The target was a DUF2480 domain-containing protein: MEEIENKIAKSGLITLDLGDYYPKESHILFDIKDYLYEGLILKEKDFRKSLSEIDWKSYNNTLVAITCSADAIIPSWAYLLVANHLTGIAKLVVFGSFEDIDKEVYTHIIDNIPIEKYKDKKVIVKGCSHKPVPQNAYIQMVQKLLPVVSSLMFGEACSTVPIYKKKN

The starting minibinder was: NFLLAAAGNGTPEELAPLIKEATQYETKLAIAQKHIRELEAALKAGGLSEEEAARYKKRLANRKEMAPLNKKLIREVEEEMMQ

Folding the sequences together gives this model.
Amino acid sequence: MEEIENKIAKSGLITLDLGDYYPKESHILFDIKDYLYEGLILKEKDFRKSLSEIDWKSYNNTLVAITCSADAIIPSWAYLLVANHLTGIAKLVVFGSFEDIDKEVYTHIIDNIPIEKYKDKKVIVKGCSHKPVPQNAYIQMVQKLLPVVSSLMFGEACSTVPIYKKKN
Amino acid sequence: NFLLAAAGNGTPEELAPLIKEATQYETKLAIAQKHIRELEAALKAGGLSEEEAARYKKRLANRKEMAPLNKKLIREVEEEMMQ
């Protein structure tokens, strides 16, 4: 354990896998389609009643995307009513799909990653992850690392693409 | 709104939620009718790929189905106001 850590520290090479930050909480889709009159029209009074009957506590500590998968005209207040019920219960609420959840989650993750350990290091951002890491997360991480790293590469240790090298 | 006032309707407090509901359906109807006009014009003008034209035709059919449902709901609310 310590010998492996010492080799990495002495090499000046650090590998960063954004997949390691993928959230463990459940992703849930809340689809307004299920509440449409004749599958096409949202009726406010009926919608409010249906929402009041949901067991919102079942969403505790989940990641929720609010959407409408039917091709209907959905007013903005409908999404806000759902968001209101989820406030203080769900861990995260976004408009869109599971991709929009992950994009928002990673924005917070990247913003909070300490970068001091990367100062003057050769960093490889891994390009192969078994988790659906958003492309935007890679872009944000690269931008965050550039001011502090000695060099930045993308890929695997034996097959990298150079992105940045600090000039002396 | 002269029609609503002339029909022997209830108090303003009783009518307000019905007016709001009818207005919501009128807004959706207007949007659907606007989309129908725009989609028909785009299909007539040409220059769309086969895939784009298919998407537009599907959306056009959807809006043509949606519009009469909104009209029905408006009539139902108006009938309730006249009671």
């Amino acid at each position: 354990m310590e010998e492996i850590e010492n080799k990495i520290a002495k090499s000046g090479l650090i590998t960063l896998d954004l997949g390691d930050y993928y959230p463990k909480e459940s992703h849930i889709l809340f689809d307004i389609k299920d509440y449409l009159y004749e599958g096409l029209i949202l009726k406010e009074k009926d919608f409010r009643k249906s929402l009041s009957e949901i067991d919102w506590k079942s969403y505790n500590n989940t990641l929720v995307a609010i959407t409408c998968s039917a091709d209907a005209i959905i007013p903005s207040w409908a999404y806000l009513l759902v968001a209101n019920h989820l406030t203080g219960i769900a861990k995260l609420v976004v408009f869109g799909s599971f991709e929009d959840i992950d994009k928002e989650v990673y924005t917070h993750i990247i913003d909070n990653i300490p970068i001091e350990k990367y100062k003057d290091k050769k960093v490889i951002v891994k390009g192969c992850s078994h988790k659906p890491v958003p492309q935007n997360a890679y872009i944000q991480m690269v931008q965050k690392l550039l001011p502090v790293v000695s060099s930045l590469m993308f890929g695997e240790a034996c097959s990298t693409v150079p992105i940045y090298k600090k000039k002396n | 709104n002269f029609l609503l006032a002339a029909a022997g309707n209830g108090t303003p407090e009783e009518l307000a939620p019905l007016i709001k509901e009818a207005t919501q359906y009128e807004t959706k109807l207007a949007i659907a009718q606007k989309h129908i006009r725009e989609l028909e014009a785009a299909l007539k003008a040409g220059g769309l790929s086969e895939e784009e034209a298919a998407r537009y035709k599907k959306r056009l059919a959807n809006r043509k189905e949606m519009a009469p449902l909104n009209k029905k709901l408006i009539r139902e609310v108006e009938e309730e106001m006249m009671q």

Every structure and binding outcome here was computed rather than measured.

## Step 1: L73Y

If L73Y was made, the prediction went, the binder would bind far worse. Leu73, on the binder's third helix, had rested against the target's Tyr37 and Ile41. With tyrosine there, the binder could not be placed reliably on the target. Perhaps the larger, hydroxyl-tipped side chain suited that greasy patch poorly. The starting design remained the parent, the best so far.

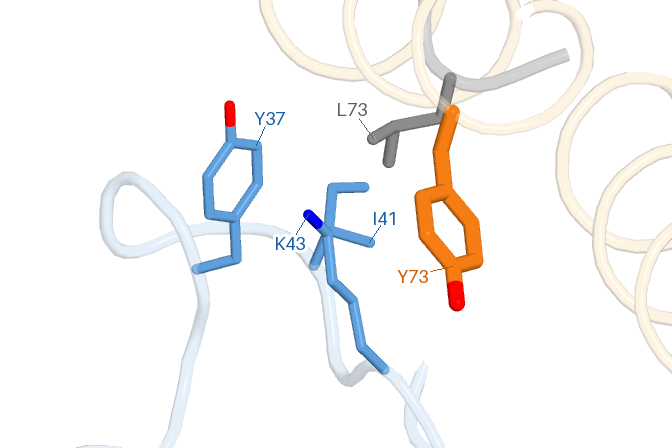
L73Y is shown with target residues Tyr37, Ile41 and Lys43, with the old side chain gray, the new one orange and the target's residues blue. Each close-up shows one of several predicted models, with close polar atoms joined by dashes; the text follows the consensus of the predictions, so the two can differ.

## Step 2: Q24L

Compared with the parent, Q24L produced far looser predicted binding. Gln24, on the binder's second helix, had formed a hydrogen bond to the target's Glu44, something a leucine side chain cannot do. No dependable complex emerged, so we can only infer that the missing polar partner mattered. The mutation was dropped.

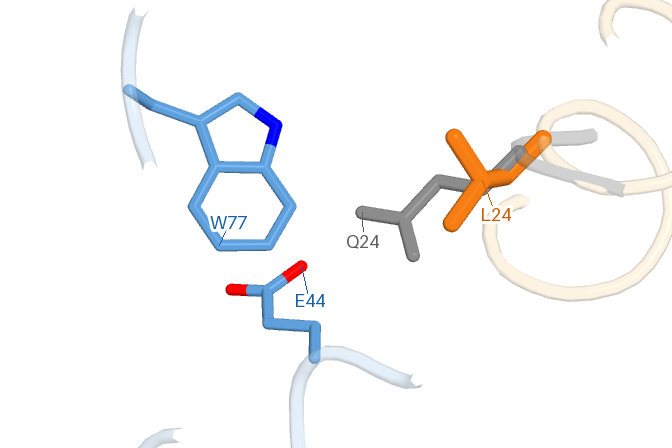
Q24L is shown with the target's Glu44 and Trp77.

## Step 3: K20R

The K20R variant was expected to bind more tightly than the parent. Lys20, one turn from Gln24, had made a salt bridge to the target's Glu44, and arginine kept it. Elsewhere, the binder's Lys28 and Leu73 picked up contacts with the target's Ile73 and Lys43, respectively, while its Met66 left the target's Ala72.

Arginine's broad charged group pairs well with a carboxylate, but since both residues made the bridge, the gain may have come from how this particular design settled. K20R was carried forward.

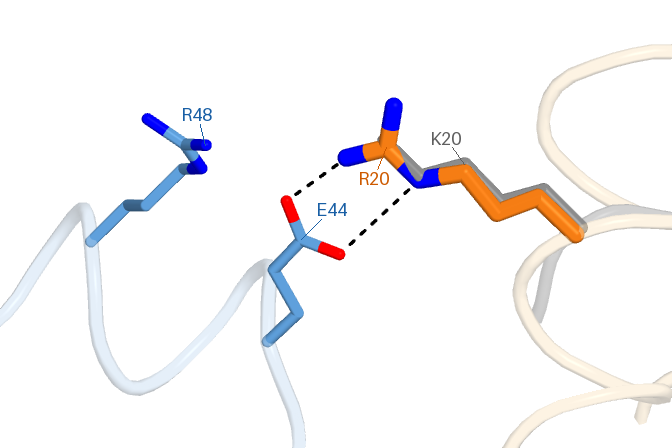
K20R is shown with the target's Glu44 and Arg48.

## Step 4: R59Y and R63H

With R59Y and R63H, the modelled grip on the target loosened sharply. Both arginines, on the binder's third helix, had formed salt bridges to the target's Asp71, and Arg63 had also hydrogen-bonded to its backbone. The variant found no convincing way to sit on the target.

Tyrosine is neutral and histidine mostly so, which makes the lost positive charge a likely cause, although we cannot divide the blame between them. Neither was kept.

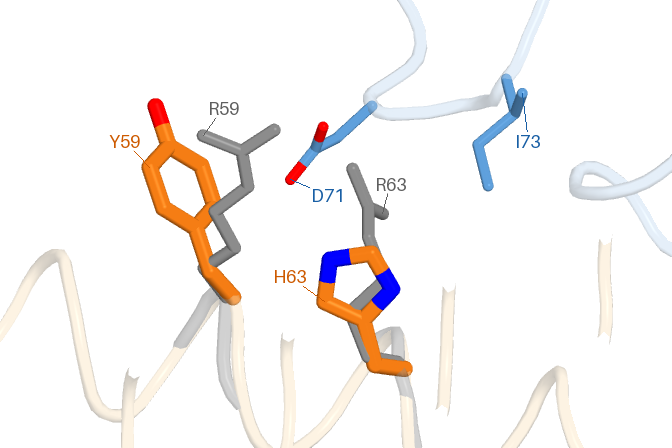
R59Y and R63H are shown with the target's Asp71 and Ile73, the variant laid onto the earlier design's pose.

## Step 5: A5F and G10K

A variant with A5F and G10K was built from the parent, and it was predicted to be neither stronger nor weaker. Binder position 5 lay in the first helix and position 10 in a loop, and neither made lasting contact with the target before or after. The binder's Leu73 lost touch with the target's Lys43 at no apparent cost. The parent stayed.

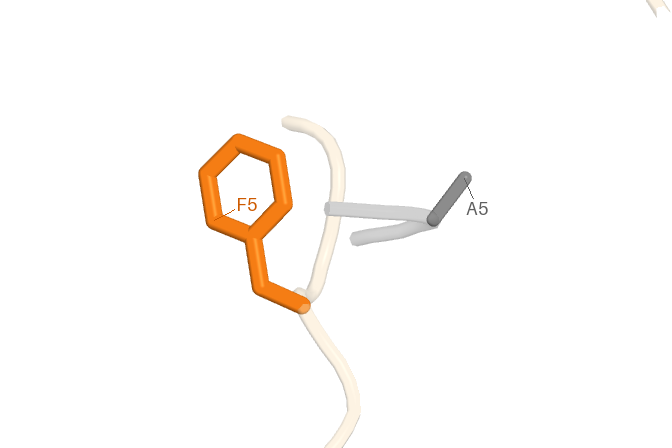
A5F is shown with the old binder laid onto the new pose and no target residue near enough to draw.

## Step 6: K28M and N70L

Together, K28M and N70L seemed to help predicted binding. On the binder's second helix, Lys28 had leaned on the target's Ile73, whereas methionine lay against its Pro75. On the third helix, leucine took over Asn70's contact with the target's Ile41. The binder's Met66 also reached Ile41, while its Leu69 and Leu73 let go of the target's Leu40 and Lys43, respectively.

Notice that both mutations replaced a polar side chain with a hydrophobic one facing nonpolar target residues. That better match plausibly explained the gain, though the credit belonged to the pair. Both joined K20R in the new parent.

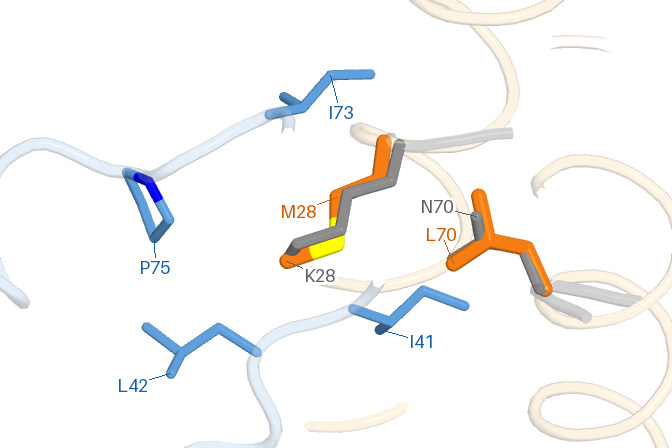
K28M and N70L are shown with the target's Ile41, Leu42, Ile73 and Pro75.

## Step 7: G10K and A30S

If G10K and A30S were made, the binder was expected to bind about equally well. Neither its loop position 10 nor position 30, on its second helix, engaged the target steadily with the old or the new side chain. That probably explained the indifference, and the parent was retained.

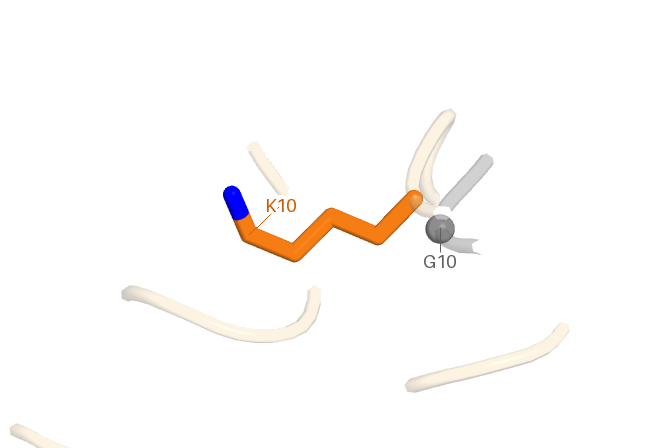
G10K is shown, with no target residue close enough to draw.

## Step 8: Q24L and L70Y

Set against the parent, Q24L with L70Y produced looser computed binding. Leu24 touched the target's Trp77 but gave up the hydrogen bond to Glu44. The binder also lost Arg20's salt bridge to Glu44 and Tyr25's contact with the target's Lys43. Tyr70 stayed against the target's Ile41, as leucine had.

New contacts did appear, from the binder's Met28 and Arg63 to the target's Ile73 and from its Leu69 to the target's Leu40, but they evidently did not compensate. Since Q24L had already hurt alone, abandoning Glu44 was the likelier cause, with Tyr70's share unknown. Both mutations were discarded.

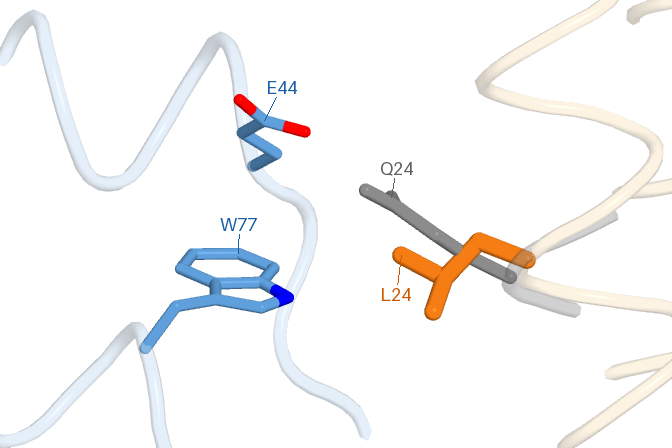
Q24L is shown beside the target's Glu44 and Trp77.

## Step 9: R20E and L70M

The variant carrying R20E and L70M was built from the parent, and it was the weaker predicted binder. Methionine preserved Leu70's contact with the target's Ile41. Glu20, however, lost arginine's salt bridge to the target's Glu44 and found no other steady partner. Putting an acid near another acid was the probable trouble, though the two mutations were not separated. The parent stood.

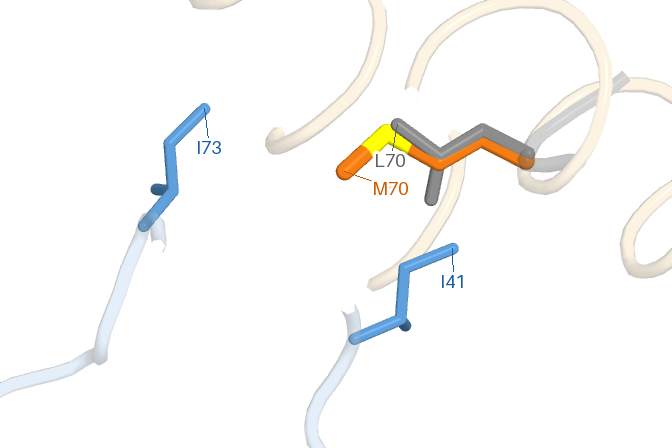
L70M is shown with the target's Ile41 and Ile73.

## Step 10: M82A

M82A seemed not to matter for predicted binding. At this position, near the end of the binder's third helix, neither methionine nor alanine had a persistent contact with the target, so there was presumably little to lose. The mutation was not adopted.

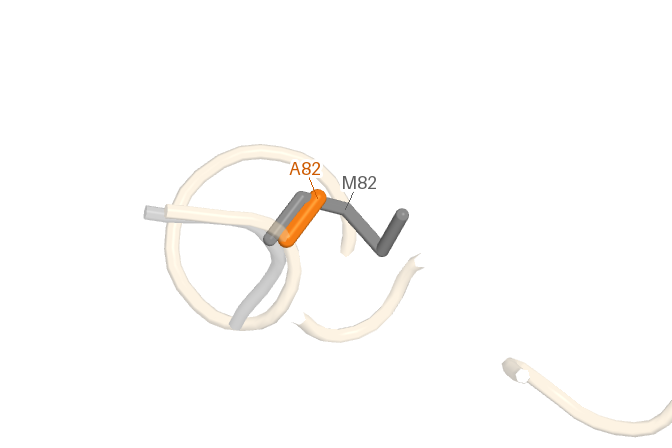
M82A is shown, with no target residue within drawing distance.

## Step 11: A7S and N9D

With A7S and N9D, the computed grip neither tightened nor loosened appreciably. These mutations added a hydroxyl and a negative charge to a binder loop, at positions that had no steady hold on the target in either version. The parent was unchanged.

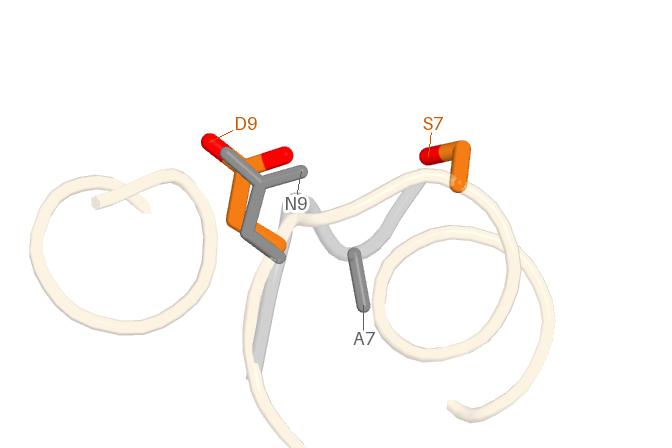
A7S and N9D are shown with the old binder laid onto the new pose and no target residue close enough to draw.

## Step 12: R20M and L70R

A variant with R20M and L70R came next, and it was modelled as far weaker than the parent. Uncharged Met20 lost the salt bridge to the target's Glu44 and made no lasting contact in its place. Arg70 still lay against the target's Ile41, but brought a charge where leucine had offered hydrocarbon. The binder's Met66 traded the target's Ile41 for Ala72, and its His35 and Arg63 met the target's Ile73.

Charge had thus been removed from a site that seemed to welcome it and added to a nonpolar one. Either or both could have done the damage, and neither was kept.

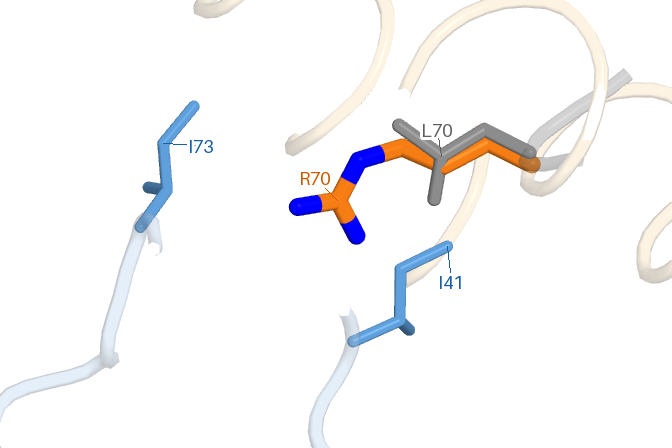
L70R is shown with the target's Ile41 and Ile73.

## Step 13: R20K

If R20K was made, restoring the original lysine, the binder was predicted to bind about equally well. Lysine formed the salt bridge to the target's Glu44 just as arginine had. Recall that arginine had come out ahead in step 3. With Met28 and Leu70 present, that edge was no longer evident, and the contacts did not explain why. The parent kept Arg20.

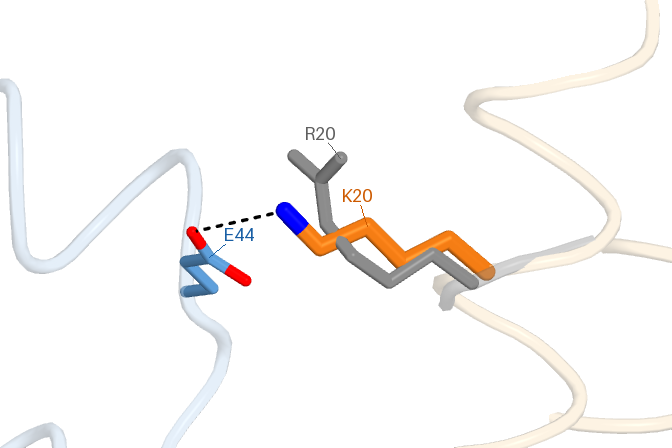
R20K is shown with the target's Glu44.

## Step 14: E65D and L73F

Compared with the parent, E65D and L73F produced roughly equivalent predicted binding. Both sat on the binder's third helix. The shorter Asp65 only grazed the target's Leu40, where glutamate had packed, while Phe73 kept leucine's contacts with the target's Tyr37 and Ile41 and added Lys43. The binder's Arg63 gained the target's Ile73, and its Leu69 lost the target's Glu38.

Gains and losses may have cancelled. An aromatic ring could evidently fit at binder position 73, which cast suspicion on tyrosine's hydroxyl in step 1, although the surrounding sequence differed. The parent stayed.

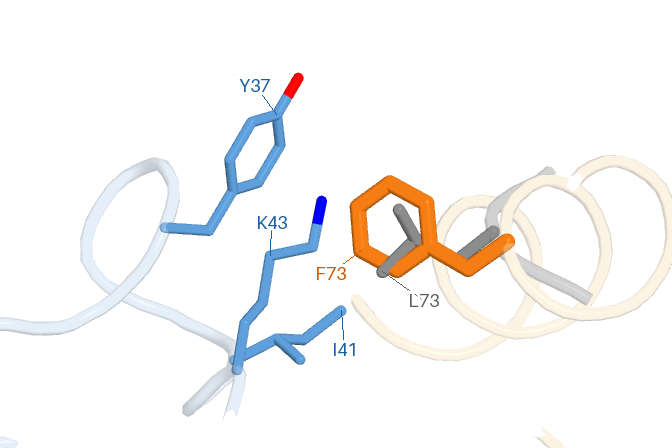
L73F is shown with the target's Tyr37, Ile41 and Lys43.

## Step 15: A7S

The A7S variant was expected to bind about as well as the parent. As in step 11, neither alanine nor serine in this binder loop touched the target consistently, and the mutation was left behind.

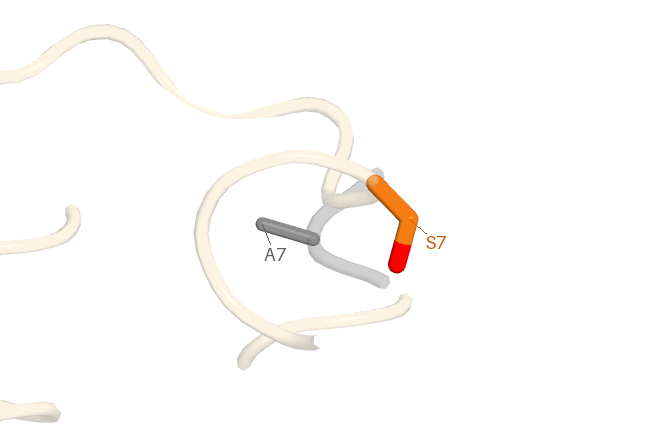
A7S is shown, with no target residue near enough to draw.

## The design and its lessons

The best design overall came from step 6 and carried K20R, K28M and N70L. It was predicted to bind far better than the start, with a confidently modelled interface.

Its sequence was: NFLLAAAGNGTPEELAPLIREATQYETMLAIAQKHIRELEAALKAGGLSEEEAARYKKRLANRKEMAPLLKKLIREVEEEMMQ

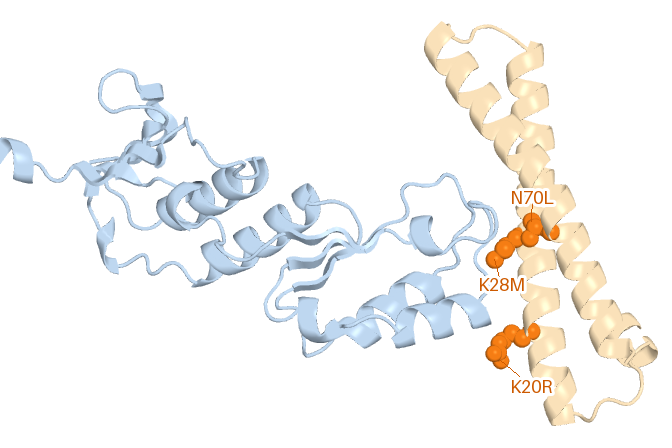
The whole final complex is shown with the target pale blue, the binder pale orange and the side chains that differ from the start as orange spheres.

So what did this target want? The predictions favored positive charge and hydrogen bonding at two of its acidic residues. For Glu44, that meant arginine or lysine at binder position 20, with glutamine at 24. For Asp71, it meant the binder's Arg59 and Arg63, tested only as a pair, with Asn62 bonding to the target's backbone.

Elsewhere, the predictions favored hydrophobic side chains: methionine at binder position 28 against the target's Pro75 together with leucine at 70 against Ile41, and leucine or possibly phenylalanine at 73 against Tyr37 and Ile41. The binder's Tyr25, Ile31, Met66 and Leu69 completed the packing around the target's Ile41 and Ile73, though they were never varied.

The predictions disfavored leucine at binder position 24, tyrosine at 73, replacing both arginines at 59 and 63, and variants lacking a positive charge at 20, especially the one that also placed a charge at 70. Mutations away from the interface made little predicted difference.